Substitutions in a minibinder against hydrogenase maturation factor HypA

Target, HypA from Bacillota: MHELAVTEGMLKVVLRHAELNRAKQVVAITLQIGEMTDIVDEWLRRYFDYLSRGTIAEGAEITIRRTPAVFCCEDCGAEYVVNIKAGDGFSCPECGTNKVDLVSGREFLVQELKVI

Starting binder, 93 residues: EVQIIKGEQYDIKGYKVQLFFSDNGQMLQLTIKNYSIYIYADKDGKGMIEVYRNDDDDDEVYTIEFEYSADSDNIEFAEKMVDLAEKVVKKVQ

Structure prediction before any mutation:
Amino acid sequence: MHELAVTEGMLKVVLRHAELNRAKQVVAITLQIGEMTDIVDEWLRRYFDYLSRGTIAEGAEITIRRTPAVFCCEDCGAEYVVNIKAGDGFSCPECGTNKVDLVSGREFLVQELKVI
Amino acid sequence: EVQIIKGEQYDIKGYKVQLFFSDNGQMLQLTIKNYSIYIYADKDGKGMIEVYRNDDDDDEVYTIEFEYSADSDNIEFAEKMVDLAEKVVKKVQ
């Protein structure tokens, strides 16, 4: 299940960076998660709760900031947002081509940590 | 007493690279093939690279310490670390 693996990798990053800063506790984690990911917030939170037990990240507040799915047309260069949850197609709204590139929306990164 | 640690993402040589930085140092993460690579660098010029294979039951495949110039900007640091990560992955294959 990809939420488990992704959450485990995120927690490694959090703990190692907290250790680099000699932190005693991770208080808050802000994640940037793109709309093109298959990550479900509730499963990520559940896996985090499980994986963080016994670490300095246990009980940290998780804030998730979603970023829109943005595409760029290879033919005309238009940039446009696709509403994935509404089931919109990916084709270019200017010329109708399917030759498009994803510019943003697949992010999964720790944007910010608050430690003490 | 609350410290904020910032993260940024770059696209370097086609890799999605995450860089975290604070007053005490930097950490960089990327994936090459089926390896997850973590690179730590303190402000004293000492670094460590950890390589994990993404298969079941693999923990740490390879660890190496290195020296680096702490005066590089974030993008220069990330570019140098991507080059290092490529070399290490070739070594552990």
């Amino acid at each position: 299940m990809h939420e488990l693996a992704v959450t485990e990798g995120m927690l490694k990053v959090v703990l190692r960076h907290a250790e680099l800063n000699r932190a005693k506790q991770v208080v808050a984690i802000t994640l940037q998660i793109g709309e093109m990911t298959d990550i479900v917030d509730e499963w990520l939170r559940r896996y985090f709760d499980y994986l963080s037990r016994g670490t300095i990240a246990e009980g940290a507040e998780i804030t998730i900031r979603r970023t829109p799915a943005v595409f760029c047309c290879e033919d005309c260069g238009a940039e446009y947002v696709v509403n994935i949850k509404a089931g919109d197609g990916f084709s270019c709204p200017e010329c109708g081509t399917n030759k498009v590139d994803l510019v943003s929306g697949r992010e999964f990164l720790v944007q910010e940590l608050k430690v003490i | 007493e609350v410290q904020i640690i910032k993260g940024e993402q770059y696209d370097i040589k086609g890799y999605k690279v995450q860089l975290f930085f604070s007053d005490n140092g930097q950490m960089l993460q990327l994936t090459i093939k089926n390896y997850s690579i973590y690179i730590y660098a303190d402000k004293d010029g000492k670094g460590m690279i950890e390589v994990y294979r993404n298969d079941d039951d693999d923990d740490e495949v390879y660890t190496i310490e290195f020296e680096y110039s702490a005066d590089s900007d974030n993008i220069e640091f990330a570019e140098k670390m991507v080059d290092l990560a490529e070399k290490v992955v070739k070594k552990v294959q």

The site on HypA combined a helix with an exposed strand. The binder's first strand paired with the target strand through backbone hydrogen bonds from binder Q3, I5 and G7 to target V115, L113 and Q111. The rest of the binder's sheet lay across the helix, where binder F20, M27 and Y38 met target V13, binder S22 and N24 hydrogen-bonded to target N21, and binder E50 formed a salt bridge with target R16.

All structures and effects on binding described here were predicted by computation, and none was measured. Each candidate was made from the best design so far, called the incumbent, and compared with it.

Candidate 1 changed K to R at position 6 and scored level with the starting design, which remained the incumbent. Binder K6, on the first strand, had formed a salt bridge with target E112. Arginine kept the positive charge but only grazed target Q111 and E112, so that bridge apparently contributed little.

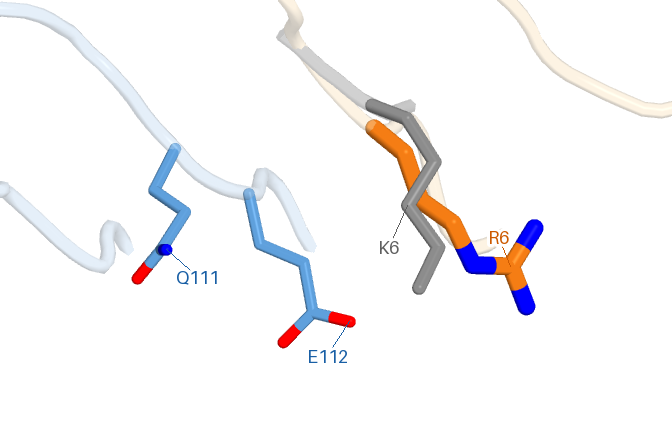
K to R at binder position 6 near target Q111 and E112, with the old side chain gray, the new one orange and target residues blue. In every panel, a dashed line is a polar contact in that particular model; only those that persist from model to model count as bonds in the text.

Candidate 2 combined Q to R at position 9 with Q to K at position 18. It tied with the incumbent and was not kept. On the first strand, R9 gave up glutamine's contact with target L109. On the second, K18 lay against target L109 and Q111 but lacked the old hydrogen bond to the backbone of target F108. The binder moved, and its Q29 gained a hydrogen bond to the backbone of target V110, so gains and losses may have offset each other.

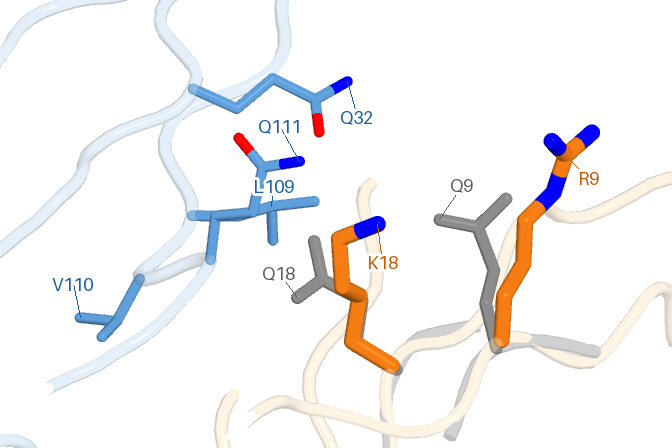
Q to R at position 9 and Q to K at position 18, with target Q32, L109, V110 and Q111 and the old binder overlaid on the new pose.

Candidate 3, Q to H at position 3, scored about the same as the incumbent and was set aside. Histidine rested against target V115 and kept the backbone hydrogen bond to it, just as glutamine had. Strand pairing uses main-chain atoms, which helps explain why the exchange was tolerated.

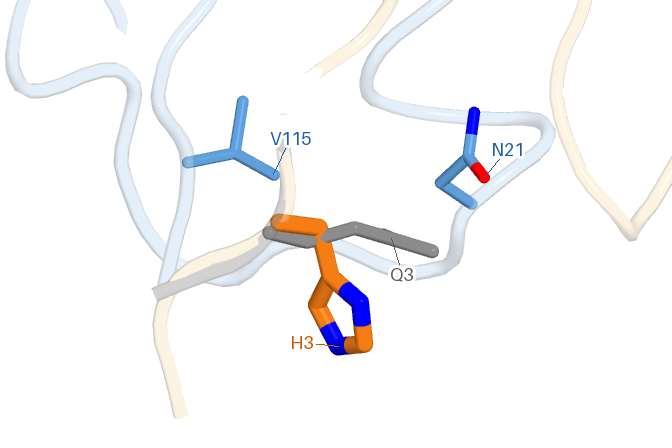
Q to H at position 3, with target N21 and V115.

With M to S at position 27, candidate 4 scored above the incumbent and replaced it. Methionine, on the third strand, had lain against V13 and H17 of the target helix. The much shorter serine traded that packing for a hydrogen bond to H17. Histidine's ring nitrogens can donate or accept hydrogen bonds, and a small polar partner probably suited this spot better than a long nonpolar one.

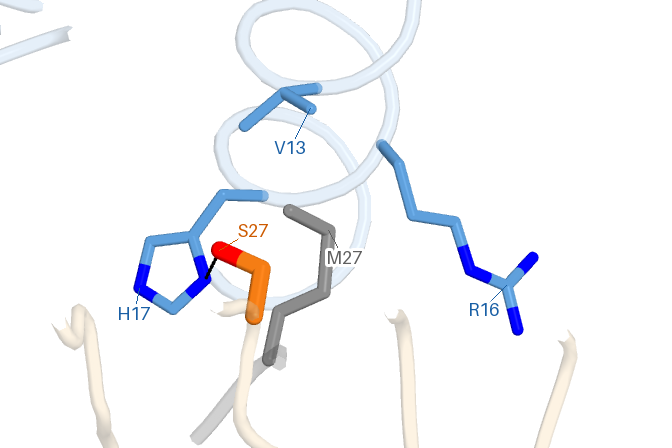
M to S at position 27, with target V13, R16 and H17.

Candidate 5 carried T to V at position 31 and made no appreciable difference, so the threonine stayed. Neither residue at this third-strand position held a lasting contact with HypA, and replacing a hydroxyl with a methyl left the shape nearly unchanged.

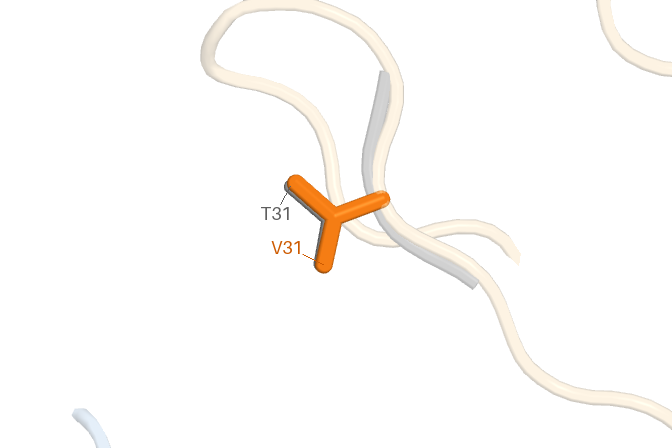
T to V at position 31, with the old binder overlaid on the new pose and no target residue near enough to draw.

Candidate 6, Y to Q at position 52, also matched the incumbent without displacing it. The tyrosine, on the fifth strand, had reached G9 of the target, while glutamine found no consistent partner there. That peripheral contact seemed dispensable.

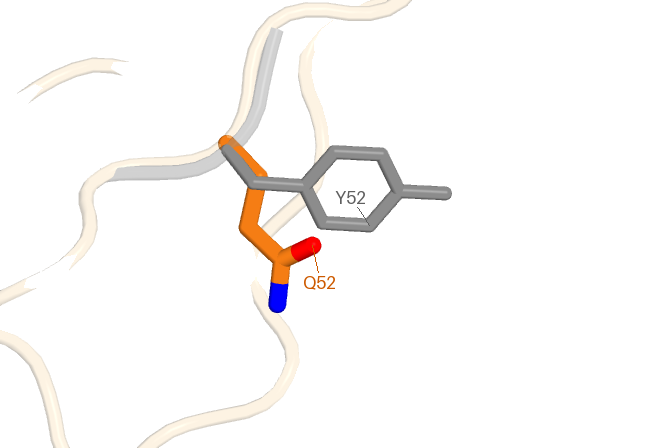
Y to Q at position 52, with the old binder overlaid on the new pose and no target residue within drawing range.

Candidate 7 paired S to I at position 27 with Q to V at position 29. It scored below the incumbent and was dropped. Binder I27 pressed against target R16, H17 and L20 but could not supply serine's hydrogen bond to H17. Its third-strand neighbor V29 merely brushed target V13, whereas glutamine had contacted target L109 and hydrogen-bonded to the backbone of V110. Trading polar groups for branched hydrocarbon plausibly caused the decline, though the cost could not be divided between the substitutions.

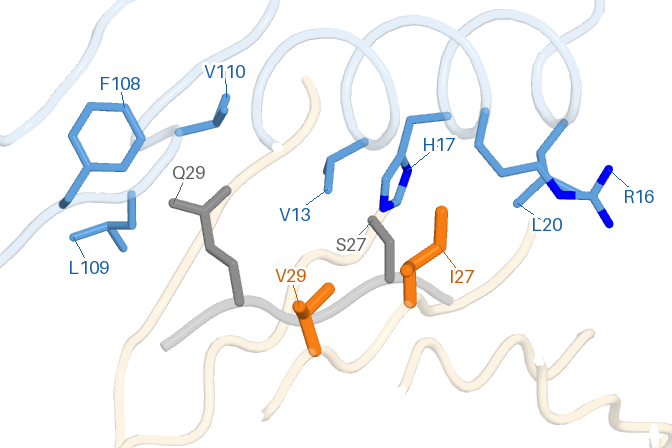
S to I at position 27 and Q to V at position 29, with target V13, R16, H17, L20, F108, L109 and V110.

Candidate 8 brought together Q to M at position 3 and Q to N at position 29. It scored far above the incumbent and took its place, with S27 carried along. Binder M3 kept the backbone bond to target V115 and laid its flexible, nonpolar side chain against V115 and N21, spanning strand and helix. Binder N29, shorter than glutamine, left target L109 and V110 to contact V13 and hydrogen-bond to H17.

The binder also settled differently. Its Y38 moved from target V13 to R16, its Y40 moved from R16 to L20, and its N24 gained a hydrogen bond to the backbone of target N21. Better packing at position 3 and another polar partner for H17 were both plausible causes, but neither substitution was tested alone.

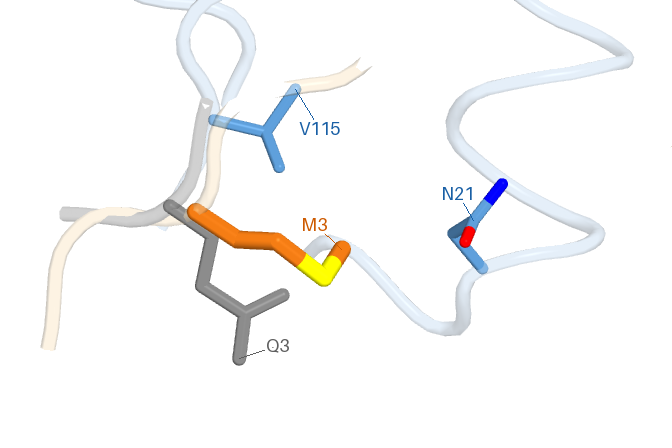
Q to M at position 3, with target N21 and V115.

Candidate 9, Q to A at position 18, fell far below the new incumbent and was discarded. Binder Q18 had by then been making only glancing contact with target V13 and V110, and alanine still grazed V110, so the local contacts did not explain the size of the drop. The binder did change position, with its I5 losing side-chain contact with target L113 and its F20 leaving target V13. A long side chain at 18 may have helped seat the sheet indirectly.

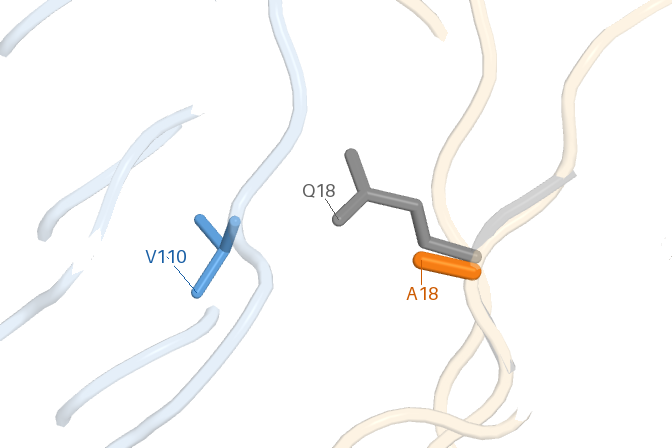
Q to A at position 18, with target V110 and the old binder overlaid on the new pose.

In candidate 10, I to L at position 5 left the standing unchanged, and isoleucine was retained. Binder I5 sat between the target's helix and strand, against N21, L113 and V115. Leucine lost V115 but kept the other contacts and the backbone bond to L113, while binder F20 moved from target V13 to L113. An aliphatic residue of equal size seemed an adequate replacement.

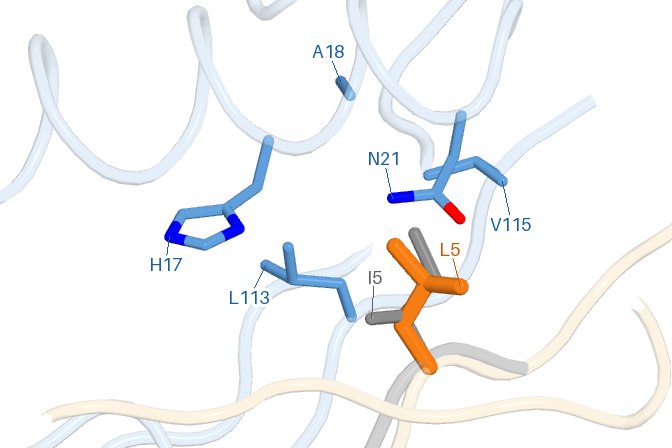
I to L at position 5, with target H17, A18, N21, L113 and V115.

Candidate 11 combined V to E at position 2 with I to L at position 5, and it too scored on a par with the incumbent, which stayed. Binder V2, in the loop before the first strand, had only skimmed target K114, V115 and I116. Glutamate lay against K114 without forming a salt bridge, and L5 behaved as it had alone.

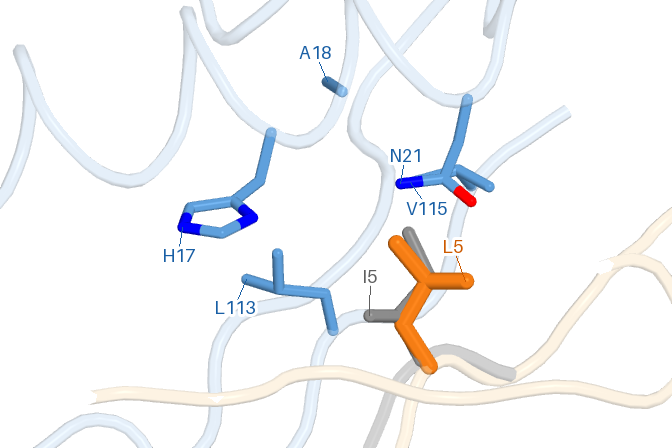
I to L at position 5, shown with target H17, A18, N21, L113 and V115.

Candidate 12 had V to E at position 2 by itself. It scored neither above nor below the incumbent and was not adopted. Binder E2 contacted target K114 and I116 more firmly than valine had. The added contact and the opposite charge beside K114 brought no predicted benefit, perhaps because a chain end is mobile and exposed to water.

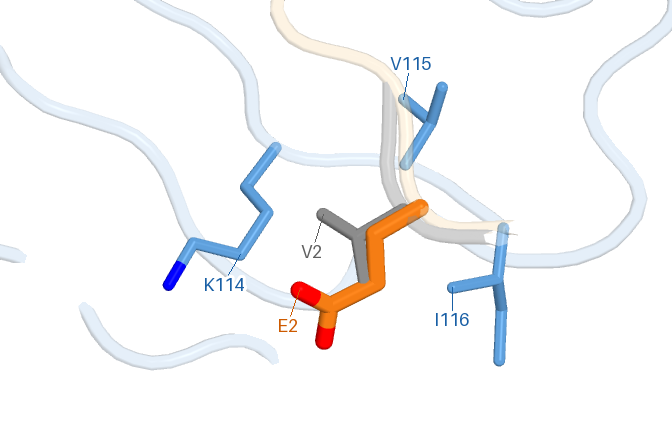
V to E at position 2, with target K114, V115 and I116.

Candidate 13, M to L at position 3, drew level with the incumbent, so methionine remained. Leucine reproduced the packing against target N21 and V115 and the backbone bond to V115. This suggested that the position had no particular need for methionine's sulfur or its unbranched shape.

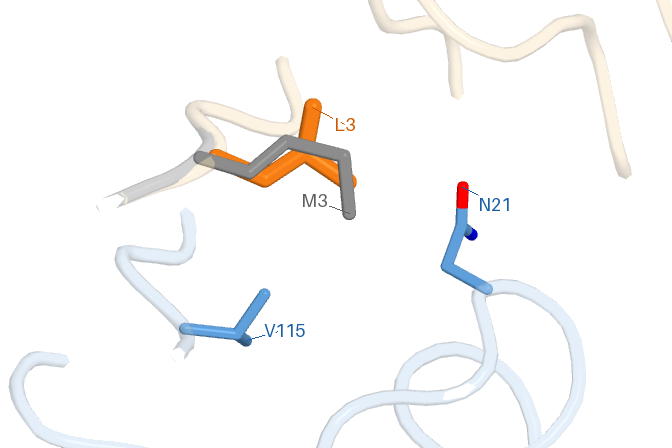
M to L at position 3, with target N21 and V115.

Candidate 14 changed E to D at position 1 and I to T at position 4. It scored much like the incumbent and was not carried forward. Either acid at the binder's terminus made only faint contact with target V115 and I116. On the first strand, I4 had rested against target E112 and K114, and T4 kept the E112 contact while hydrogen-bonding to K114. Both residues are beta-branched and suit a strand, which may have made the exchange easy.

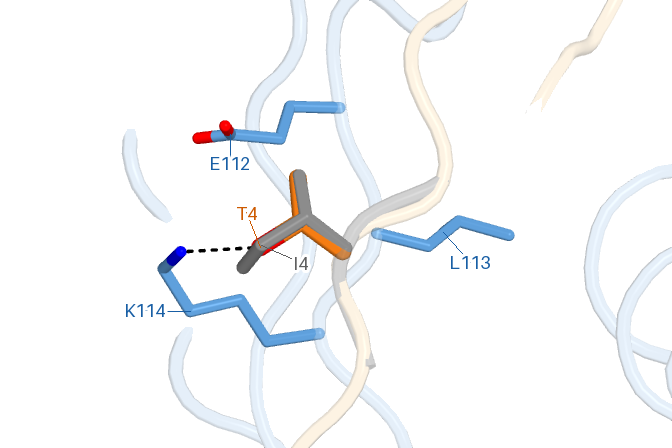
I to T at position 4, with target E112, L113 and K114.

Y to R at position 38 put candidate 15 far below the incumbent, and it was rejected. The tyrosine, on the fourth strand, had covered target R16 and H17. Arginine made only marginal contact with R16 and none with H17, and binder N24 lost its bond to the backbone of target N21. The likely cost was removing a broad aromatic surface while placing a positive charge beside the positive R16.

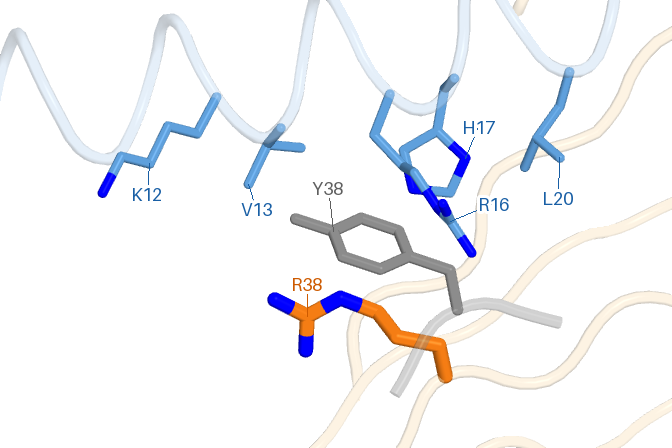
Y to R at position 38, with target K12, V13, R16, H17 and L20.

Candidate 16, I to F at position 5, scored far below the incumbent and was not kept. The ring retained contact with target N21 and L113, lost V115 and reached H17, while the backbone bond to L113 survived. The binder shifted, breaking the hydrogen bonds from its N29 to target H17 and from its N24 to the backbone of N21. Leucine had lost V115 without penalty, so a poor fit of the rigid ring was the likelier explanation.

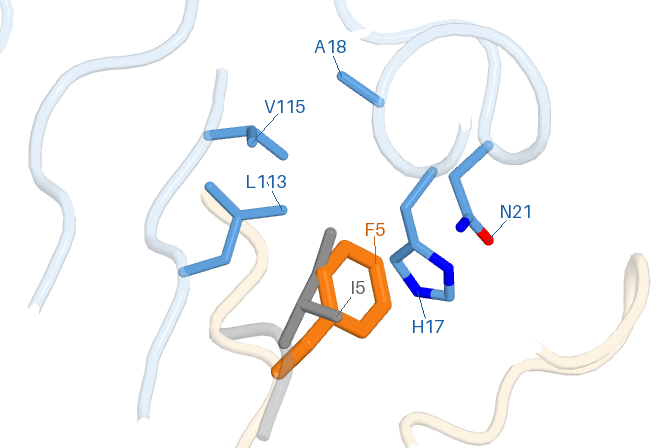
I to F at position 5, with target H17, A18, N21, L113 and V115.

Candidate 17 made the substitution S to L at position 27. It landed far below the incumbent, and serine stayed. Leucine lay against target H17 and L20 in place of the hydrogen bond to H17, and binder N29 lost contact with target V13. Together with the methionine and isoleucine results, this suggested that nonpolar bulk here could not make up for a small hydrogen-bonding side chain.

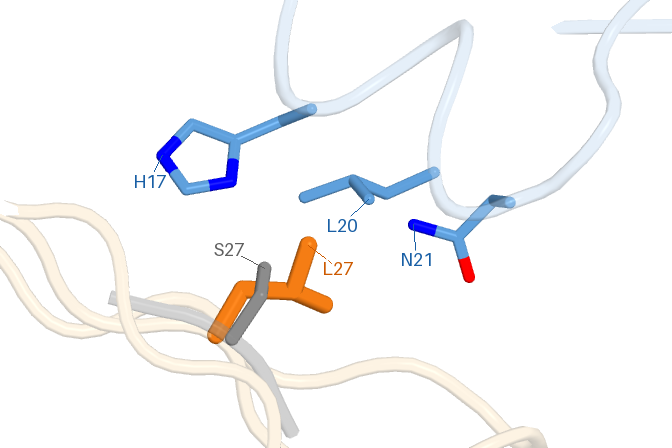
S to L at position 27, with target H17, L20 and N21.

With I to W at position 5, candidate 18 scored below the incumbent and was dropped. Tryptophan kept the backbone bond to target L113, but its side chain met H17 and N21 and lost L113 and V115. Binder M3, S22 and N24 all gave up interactions with target N21, consistent with crowding. The penalty was milder than with phenylalanine despite the larger ring, possibly because binder Q9 and Q18 gained hydrogen bonds to the backbone of target F108 and V110.

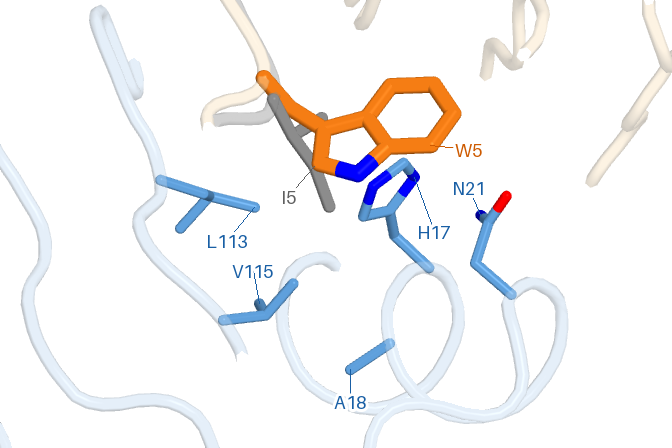
I to W at position 5, with target H17, A18, N21, L113 and V115.

Candidate 19, I to T at position 5, scored far below the incumbent and was discarded. Threonine preserved the backbone bond to target L113 but lost isoleucine's packing against N21, L113 and V115. Binder N29 also lost its hydrogen bond to target H17. The smaller, polar side chain probably left the space between helix and strand underfilled, and strand pairing alone did not compensate.

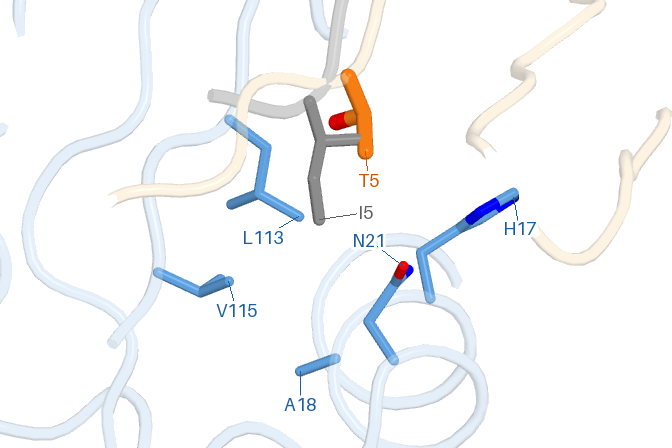
I to T at position 5, with target H17, A18, N21, L113 and V115.

The best design overall was candidate 8, which scored far above the start and had a confidently predicted interface. It carried Q to M at position 3, M to S at position 27 and Q to N at position 29.

Final binder: EVMIIKGEQYDIKGYKVQLFFSDNGQSLNLTIKNYSIYIYADKDGKGMIEVYRNDDDDDEVYTIEFEYSADSDNIEFAEKMVDLAEKVVKKVQ

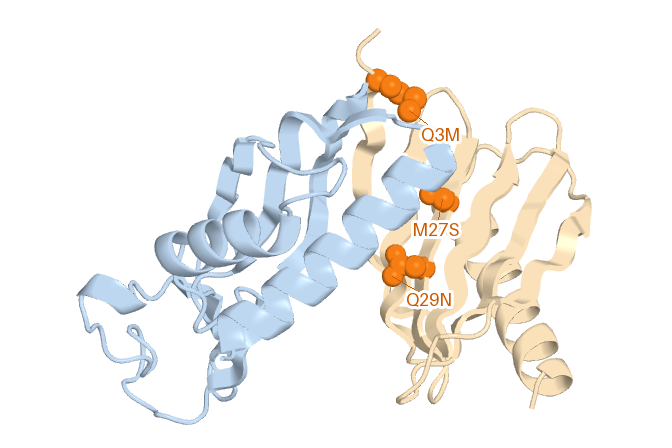
The whole final complex, with the target pale blue, the binder pale orange and the side chains that differ from the start as orange spheres.

Against HypA, the predictions favored a binder strand paired through positions 3, 5 and 7 with target V115, L113 and Q111. Binder position 5 needed a medium aliphatic side chain, isoleucine or leucine, between the target's helix and strand. Methionine and leucine served equally at binder position 3, against target N21 and V115. Facing target H17, the favored arrangement was small and polar, with serine at binder position 27 and asparagine at 29, although the gain with N29 could not be separated from that with M3. Tyrosine was preferred at binder position 38, over target R16 and H17, and glutamine at 18. Binder F20 against target V13, H17 and V110, S22 and N24 at target N21, Y40 at target L20 and E50 at target R16 also belonged to the modelled interface but were never varied.

The predictions disfavored aromatic rings or threonine at binder position 5, large nonpolar residues at 27, arginine at 38 and alanine at 18. The substitutions tried at binder positions 1, 2, 4, 6, 9, 31 and 52 made little difference, and added contact at the chain end brought no computed gain.